Target, an SH3b domain-containing protein from Pseudonocardiaceae: MKFSYRAVTAGFAVLLSAGALVAGSATASAQEPGTGASPEAGTSLACPDHRWSNHDGRTGRFFKSNSVNIRTGPSTGCTSLGHGQKSHRVRLNCWKHGVGGTWSHVQDLTTGVRGWVKNSLLVGGGANKRC

Starting antibody Fv, heavy and light chains: VH: EVQLLESGPELVRLGASVKVSCKASGYTFTDYLMYWVKQSHGKSLEWIGYIDPEDGEASYNQKFKGKATLTVDKSSSTAFMHLNSLTSEDSAVYYCARNGEDDRSYEIKFYWGQGTSVTVSS VL: DIVMTQAAPSVPVTPGESVSISCRSSKSLQISEGLSSLYWFLQRPGQSPQLLIYRGSNRASGVPDRFSGSGSGTAFTLRISKVEAEDVGVYYCMQNLDPPFTFGGGTKLDVK

Computed backbone of the complex, before any changes:
């Protein structure tokens, strides 16, 4: 279990948008309560340390599409460390609130990359246990 | 320390089959896929496929479908590759490999077995 | 399949000199700014490959800092400064973006 790690960015831990939503019901889940999520965009924005643990443990093909970004934190502003593809085997770890909705920490077993993926990009909505 | 220990060299007849083993130690065997790689004649490297030791599900490079069969024995932390209907083109060194992070850092580790030489006599 | 090309099958070098080894991919390997799904391996004579560089430029643990990776998109370079006798072997690039994962043909570093 890891409590923190440095992203490649120095940044601000600021947040929050709800209601990205007119079309983008990231509220597709309607489960986007307020968040303390990382700001998004670029290396100049915060990507704070995000602890995770392997609470779920399910494996399977969980990427809904190809070229899914697997990121250092639960925000599109966090660096992508690798791409997930539909054919990859994935282990789901846990979920939490992030920028623009809920995110799961996953392990892409096929490529060996671990990181955060927006739940809307995961089959079944991602991990079933909260971090 | 992570170690992948493969079975010894094989000299086999044209048309026969061979089974190569890869015993893993130093990590939780079921947490990572096991990859198999062919190295022909000391030159190119080719992915054969991989297997998930957790449930035994394998995925193959299309080129090796029908040639290679991957299995695992969880109780001995050992992966196996079976090659059938051997031809001279199957003569190569075969590696098992593990890719992925050892801990919760973002550092990728990539471990290789020592290689198993398979020589198909014609 | 993504084709990985190492145009030079060998490169001669004298100990103490620096050398660069090139690799190109048929498709962009870019993941994000500064990161690519590209690995470099060294295979010394009689040994299995060992990882040198991951994500295009990140040095693996225990790899001396005379090894560095650079490049992006479809063109990548492994630089070895102050080459030592132990650096003899074949250097392979590999893409880890899209299965089947593929390797370059290798570049032999011929240390005199």
């Amino acid at each position: 279990m890891k409590f923190s790690y440095r992203a490649v960015t120095a940044g601000f831990a600021v947040l929050l948008s709800a209601g990205a939503l007119v079309a983008g019901s990231a509220t597709a889940s309607a489960q986007e309560p307020g968040t303390g999520a990382s700001p998004e965009a670029g290396t100049s924005l915060a990507c704070p340390d995000h602890r995770w643990s392997n609470h779920d443990g399910r494996t399977g093909r969980f990427f809904k599409s190809n070229s899914v970004n697997i990121r250092t934190g639960p925000s599109t502003g966090c660096t992508s460390l690798g791409h997930g593809q539909k054919s990859h085997r994935v282990r789901l770890n846990c979920w939490k609130h992030g920028v623009g909705g809920t995110w799961s920490h996953v392990q892409d077993l096929t490529t060996g990359v671990r990181g955060w993926v927006k739940n809307s990009l995961l089959v079944g909505g991602g991990a079933n246990k909260r971090c | 320390e992570v170690q992948l220990l493969e079975s010894g060299p094989e000299l086999v007849r044209l048309g026969a089959s061979v089974k190569v083993s890869c015993k893993a130690s130093g990590y939780t065997f079921t947490d990572y896929l096991m990859y198999w790689v062919k190295q022909s004649h000391g030159k190119s490297l080719e992915w054969i496929g991989y297997i998930d030791p957790e449930d035994g599900e394998a995925s193959y490079n299309q080129k090796f479908k029908g040639k290679a069969t991957l299995t695992v024995d969880k109780s001995s932390s050992t992966a196996f590759m079976h090659l059938n209907s051997l031809t001279s083109e199957d003569s190569a060194v075969y590696y098992c490999a593990r890719n992925g992070e050892d801990d919760r850092s973002y550092e990728i580790k990539f471990y290789w077995g020592q290689g198993t030489s398979v020589t198909v006599s014609s | 399949d993504i084709v990985m090309t190492q145009a030079a099958p060998s490169v001669p070098v004298t100990p103490g000199e620096s050398v660069s080894i090139s690799c190109r991919s048929s498709k962009s390997l870019q993941i994000s700014e500064g990161l690519s799904s590209l690995y470099w391996f060294l295979q010394r004579p009689g040994q299995s490959p060992q990882l040198l560089i991951y994500r295009g430029s990140n040095r693996a643990s225990g790899v001396p800092d005379r090894f560095s990776g650079s490049g992006s998109g479809t063109a990548f370079t492994l630089r070895i400064s102050k080459v030592e006798a132990e650096d003899v072997g074949v250097y392979y690039c590999m893409q880890n973006l899209d299965p089947p994962f593929t390797f370059g043909g290798g570049t032999k570093l011929d240390v005199k």

The site spanned strands and loops. Heavy-chain acidic residues faced target Arg61, Arg89 and Arg91, while CDR-H3 reached Thr111 and Arg114. The light chain covered target Ser80 to His83, and both chains met Thr110.

All structures and outcomes here were model predictions, and experiments might show something different. Residues are numbered sequentially along each chain.

## Candidate 1: heavy-chain E101M

Carrying heavy-chain E101M, the binder was predicted to bind more strongly than the starting design. Glutamate had engaged only target Arg114. Methionine gave up the side-chain hydrogen bond there, but added packing against Leu81 and Val113 and a backbone hydrogen bond with Gly112. This broader nonpolar contact may have outweighed the hydrogen bonds that heavy-chain Tyr32 and light-chain Arg55 lost as the pose shifted. The candidate became the incumbent.

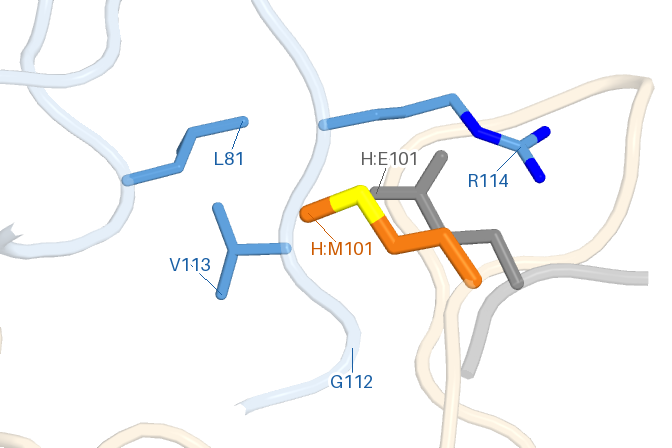
Heavy-chain E101M, with the old side chain gray, the new one orange, and target Leu81, Gly112, Val113 and Arg114 blue. Each close-up shows one of several predicted models, with close polar atoms joined by dashes; only those that persist from model to model count as bonds in the text.

## Candidate 2: heavy-chain M101Y/light-chain R55F

The heavy-chain M101Y/light-chain R55F variant engaged the target far less strongly than the incumbent in the prediction. Both original side chains had rested against target Leu81. No reliable pose emerged, so contacts could not explain the loss.

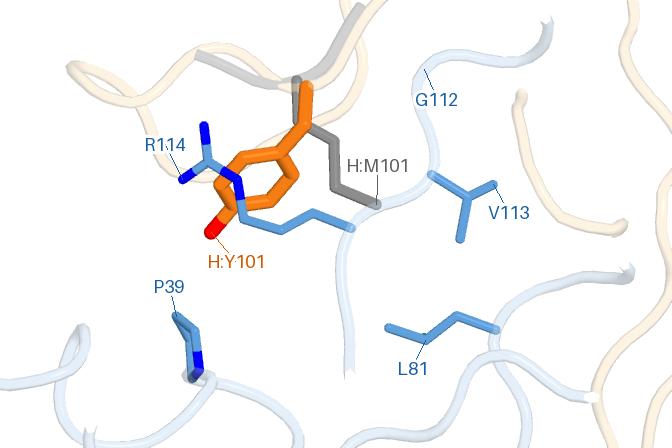
Heavy-chain M101Y with target Leu81, Gly112, Val113 and Arg114.

## Candidate 3: heavy-chain M101Y

The modelled complex bearing heavy-chain M101Y alone was much looser than the incumbent's. Tyrosine was therefore enough to cause a large loss with light-chain Arg55 intact. Its rigid ring may not have fitted where methionine lay against target Leu81, Val113 and Arg114, though the pose was again too uncertain to tell.

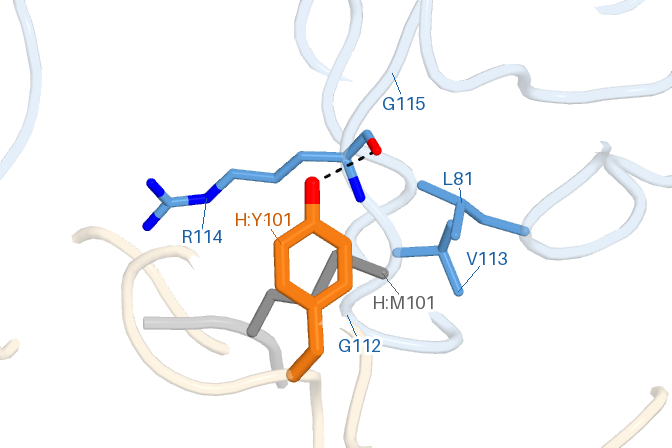
Heavy-chain M101Y with target Leu81 and Gly112 through Gly115.

## Candidate 4: heavy-chain G100T/M101Q

Heavy-chain G100T/M101Q was favorable for predicted binding and became the incumbent. Glutamine packed less broadly than methionine, but kept target Val113 and restored the side-chain hydrogen bond to the Arg114 backbone. A flexible, neutral amide plausibly suited this exposed stretch of strand. Threonine only brushed target Gly112, as glycine had, along with Arg114. Hydrogen bonds elsewhere came and went as the pose shifted, and neither swap could be credited alone.

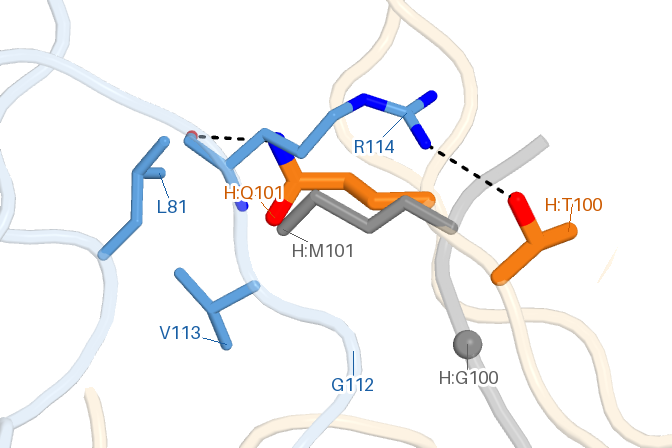
Heavy-chain G100T/M101Q with target Leu81, Gly112, Val113 and Arg114.

## Candidate 5: heavy-chain D55E

With heavy-chain D55E, the computed interaction was weaker than the incumbent's. Glutamate retained the salt bridge to target Arg89 and added a hydrogen bond to Thr59, so the contacts did not explain the decline. The shorter aspartate, which stayed, may have held its charge in place with less strain.

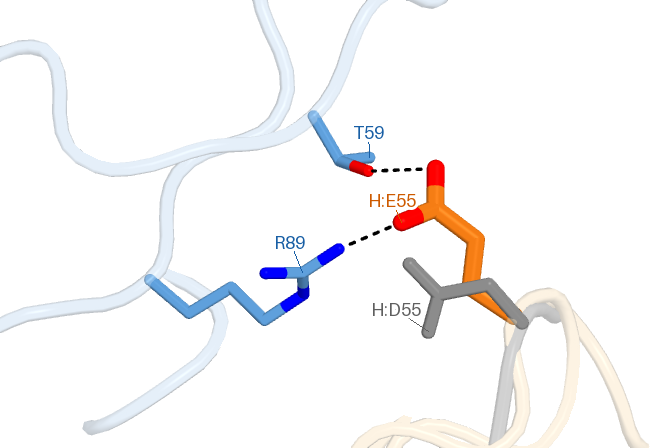
Heavy-chain D55E with target Thr59 and Arg89.

## Candidate 6: heavy-chain R104L/light-chain R55T

The heavy-chain R104L/light-chain R55T variant was predicted to engage the target far less strongly than the incumbent. Heavy-chain Arg104 had only grazed target Ala7, whereas light-chain Arg55 had packed against Leu81 and hydrogen-bonded to its backbone. Neither replacement held a contact. Losing the long reach to Leu81 seemed the likelier cause, although the swaps were not separated.

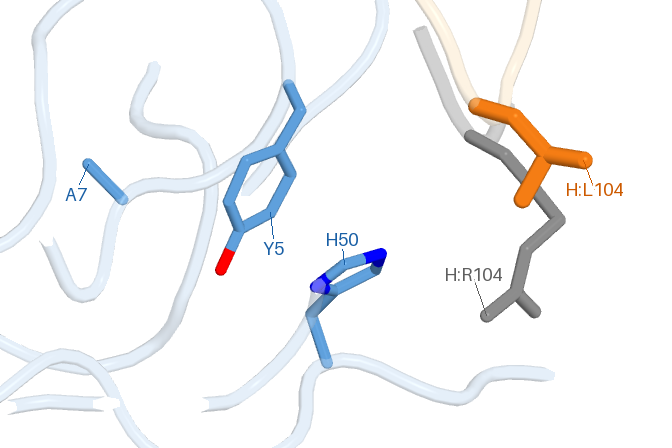
Heavy-chain R104L with target Tyr5, Ala7 and His50.

## Candidate 7: heavy-chain D102Y

The complex bearing heavy-chain D102Y was expected to be looser than the incumbent's. Aspartate had made glancing contact with target Arg114, and tyrosine found no lasting partner. In the shifted pose, heavy-chain Glu57 also stopped packing against target Arg89. Removing a negative charge near an arginine may have cost some attraction even without a salt bridge.

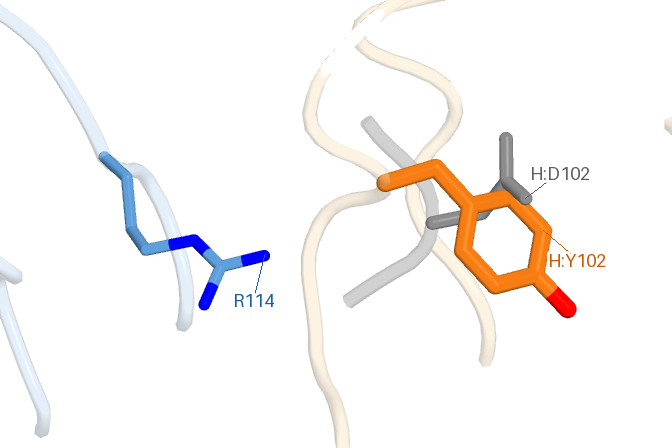
Heavy-chain D102Y with target Arg114.

## Candidate 8: heavy-chain Y106G

Heavy-chain Y106G was strongly unfavorable for predicted binding. The tyrosine ring had lain against target Thr72 and Leu81, and glycine kept neither contact. New packing by heavy-chain Gln101 and Asp103 did not compensate. The ring probably buried useful surface, and glycine may also have made the loop more mobile.

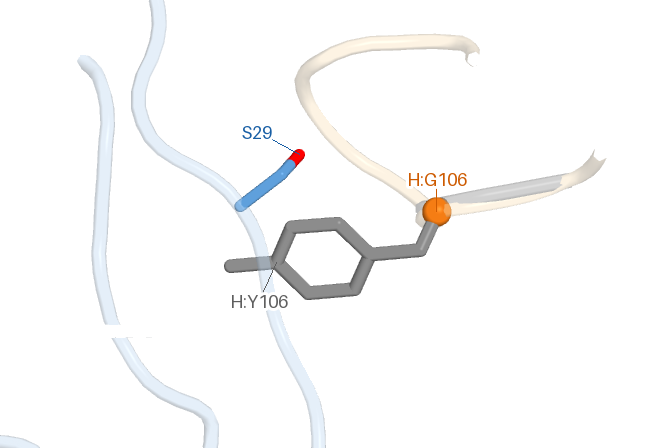
Heavy-chain Y106G with target Ser29.

## Candidate 9: heavy-chain Q101Y/light-chain R55V

Carrying heavy-chain Q101Y/light-chain R55V, the binder formed a far weaker computed interaction than the incumbent. The swaps replaced side chains that had hydrogen-bonded to the target backbone at Arg114 and Leu81, respectively. With no trustworthy pose, the new contacts were unknown, but the result echoed the earlier tyrosines at heavy-chain position 101.

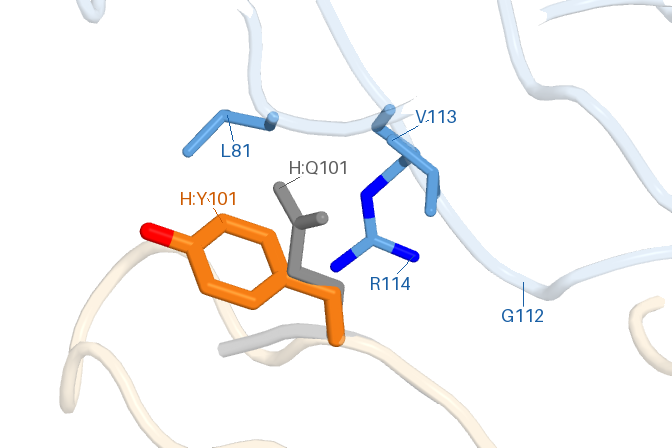
Heavy-chain Q101Y with target Leu81, Gly112, Val113 and Arg114.

## Candidate 10: heavy-chain Q101W/Y106F

The heavy-chain Q101W/Y106F variant engaged the target much less strongly than the incumbent in the model. Tryptophan leaned on target Arg114 but lost glutamine's hydrogen bonds and its Val113 contact. Phenylalanine lost tyrosine's packing against target Thr72 and Leu81. A bulky ring at heavy-chain position 101 may have displaced the loop, so the value of the tyrosine hydroxyl remained unknown.

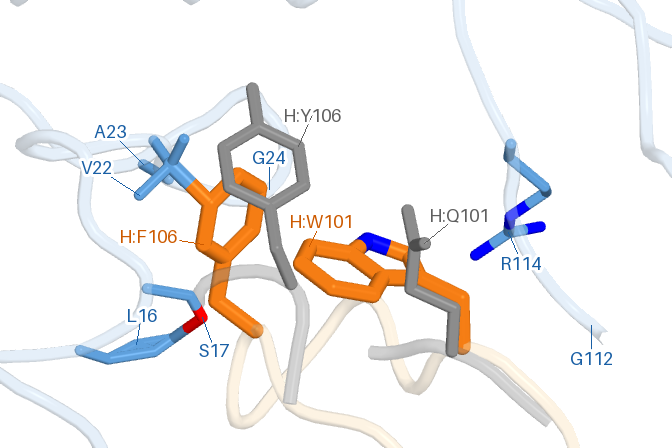
Heavy-chain Q101W/Y106F with target residues including Leu16, Val22, Gly112 and Arg114.

## Candidate 11: light-chain P99L

The complex bearing light-chain P99L was predicted to be tighter, and this candidate became the incumbent. Proline had rested on target His88, whereas leucine met Thr110. The pose shifted, and heavy-chain Tyr50 gained packing against target Arg89. Leucine's longer nonpolar reach, or release of proline's constraint on CDR-L3, may have seated both chains better.

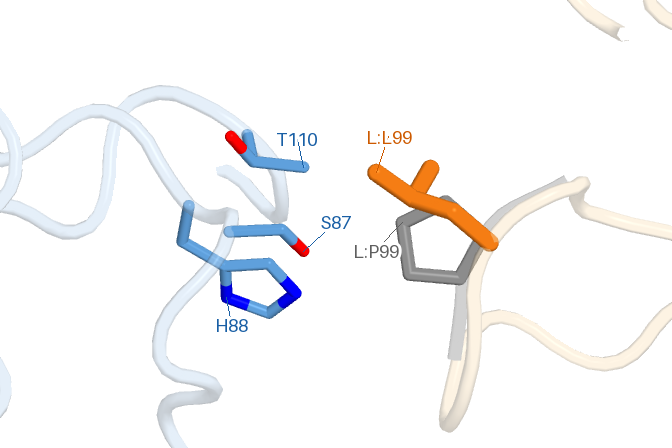
Light-chain P99L with target Ser87, His88 and Thr110.

## Candidate 12: heavy-chain D52Y/light-chain E33D

Heavy-chain D52Y/light-chain E33D was roughly neutral for computed binding and was not kept. Tyrosine lost aspartate's salt bridge to target Arg89 but extended its packing to Thr59 and Leu109, perhaps an even trade. Neither acid at light-chain position 33 made a stable contact.

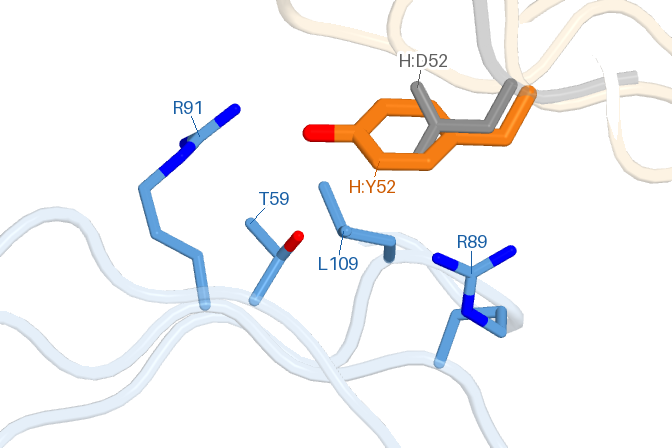
Heavy-chain D52Y with target Thr59, Arg89, Arg91 and Leu109.

## Candidate 13: light-chain I31A/E33W

With light-chain I31A/E33W, the predicted interaction was far weaker than the incumbent's. Alanine kept the backbone hydrogen bond to target His83 but lost isoleucine's packing across Ser80, Leu81 and Gly82. Tryptophan, like the glutamate before it, found no steady partner, and heavy-chain Tyr50 lost its packing against target Arg89. The missing isoleucine bulk was a plausible cause, though not an isolated one.

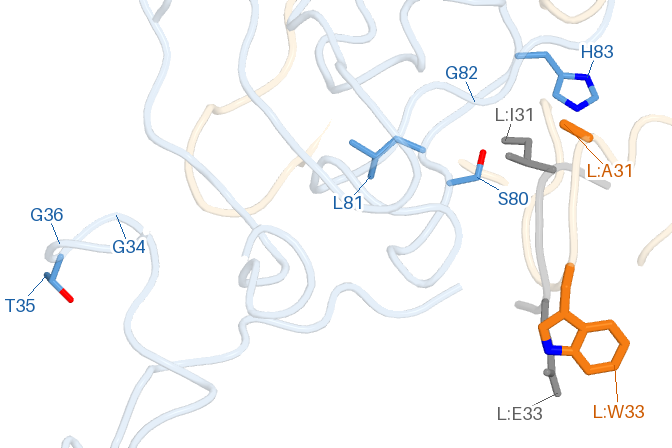
Light-chain I31A/E33W with target Gly34 to Gly36 and Ser80 to His83.

## Candidate 14: light-chain I31T

The light-chain I31T variant was modelled as engaging the target less strongly than the incumbent. It took a different pose, in which threonine touched only target His83. Threonine is branched like isoleucine but smaller and polar, which suggested that the target's Ser80 to Gly82 stretch favored a larger nonpolar partner.

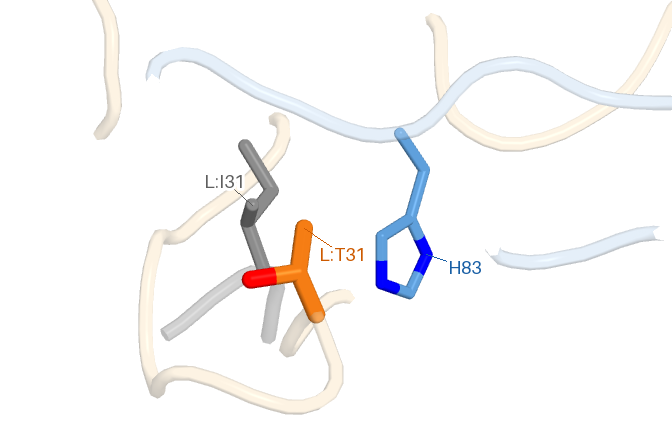
Light-chain I31T with target His83.

## Candidate 15: heavy-chain D103W

The complex bearing heavy-chain D103W was predicted to be about as tight as the incumbent's, and the swap was dropped. Tryptophan exchanged a salt bridge to target Arg114 and a backbone hydrogen bond to His50 for packing against His50. Heavy-chain Tyr32 regained its hydrogen bond to target Arg114, which may have helped offset the losses.

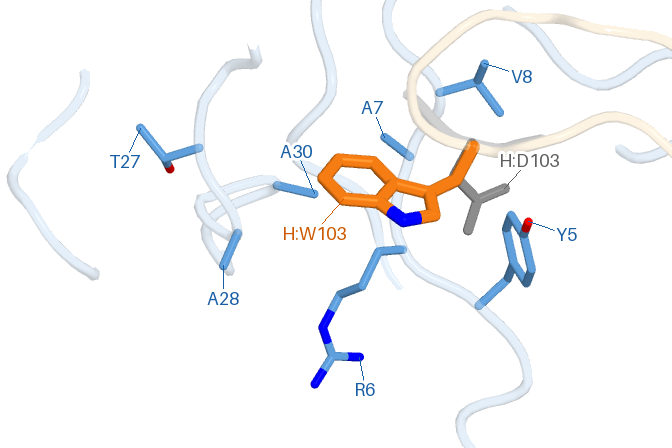
Heavy-chain D103W with target Tyr5 to Val8, Thr27, Ala28 and Ala30.

## The resulting design

The best design carried heavy-chain G100T/E101Q and light-chain P99L. Its interface was modelled with confidence, and its predicted binding was far better than that of the starting design.

Final sequence: VH: EVQLLESGPELVRLGASVKVSCKASGYTFTDYLMYWVKQSHGKSLEWIGYIDPEDGEASYNQKFKGKATLTVDKSSSTAFMHLNSLTSEDSAVYYCARNTQDDRSYEIKFYWGQGTSVTVSS VL: DIVMTQAAPSVPVTPGESVSISCRSSKSLQISEGLSSLYWFLQRPGQSPQLLIYRGSNRASGVPDRFSGSGSGTAFTLRISKVEAEDVGVYYCMQNLDLPFTFGGGTKLDVK

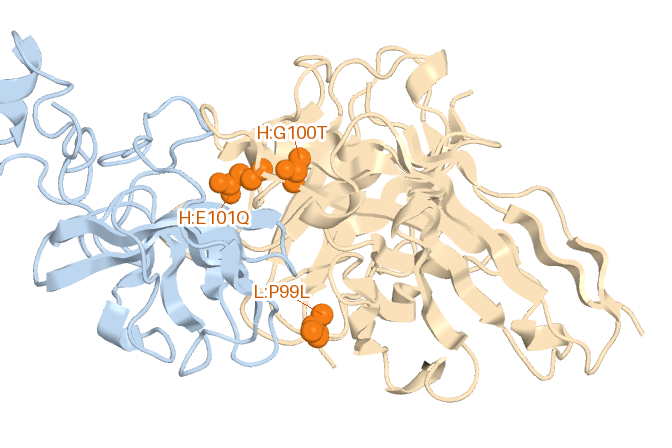
The final complex, with the target pale blue, the binder pale orange and the changed side chains as orange spheres.

## What the target favored

The predictions favored a flexible side chain at heavy-chain position 101, against target Val113 and Arg114. Methionine improved on glutamate, and glutamine paired with heavy-chain Thr100 did better still. Around target Leu81, they favored keeping the ring of heavy-chain Tyr106, the nonpolar bulk of light-chain Ile31 and probably the reach of light-chain Arg55, which was never changed alone. Light-chain Leu99 supplied a preferred nonpolar partner for target Thr110.

Heavy-chain Asp52, Asp55 and Glu57 complemented target Arg89. Trading a salt bridge for aromatic packing brought no predicted gain at heavy-chain position 103, or at position 52 alongside a light-chain swap. The predictions argued against aromatics at heavy-chain position 101, tyrosine at 102, a longer acid at 55, and trimming the side chains that covered target Leu81.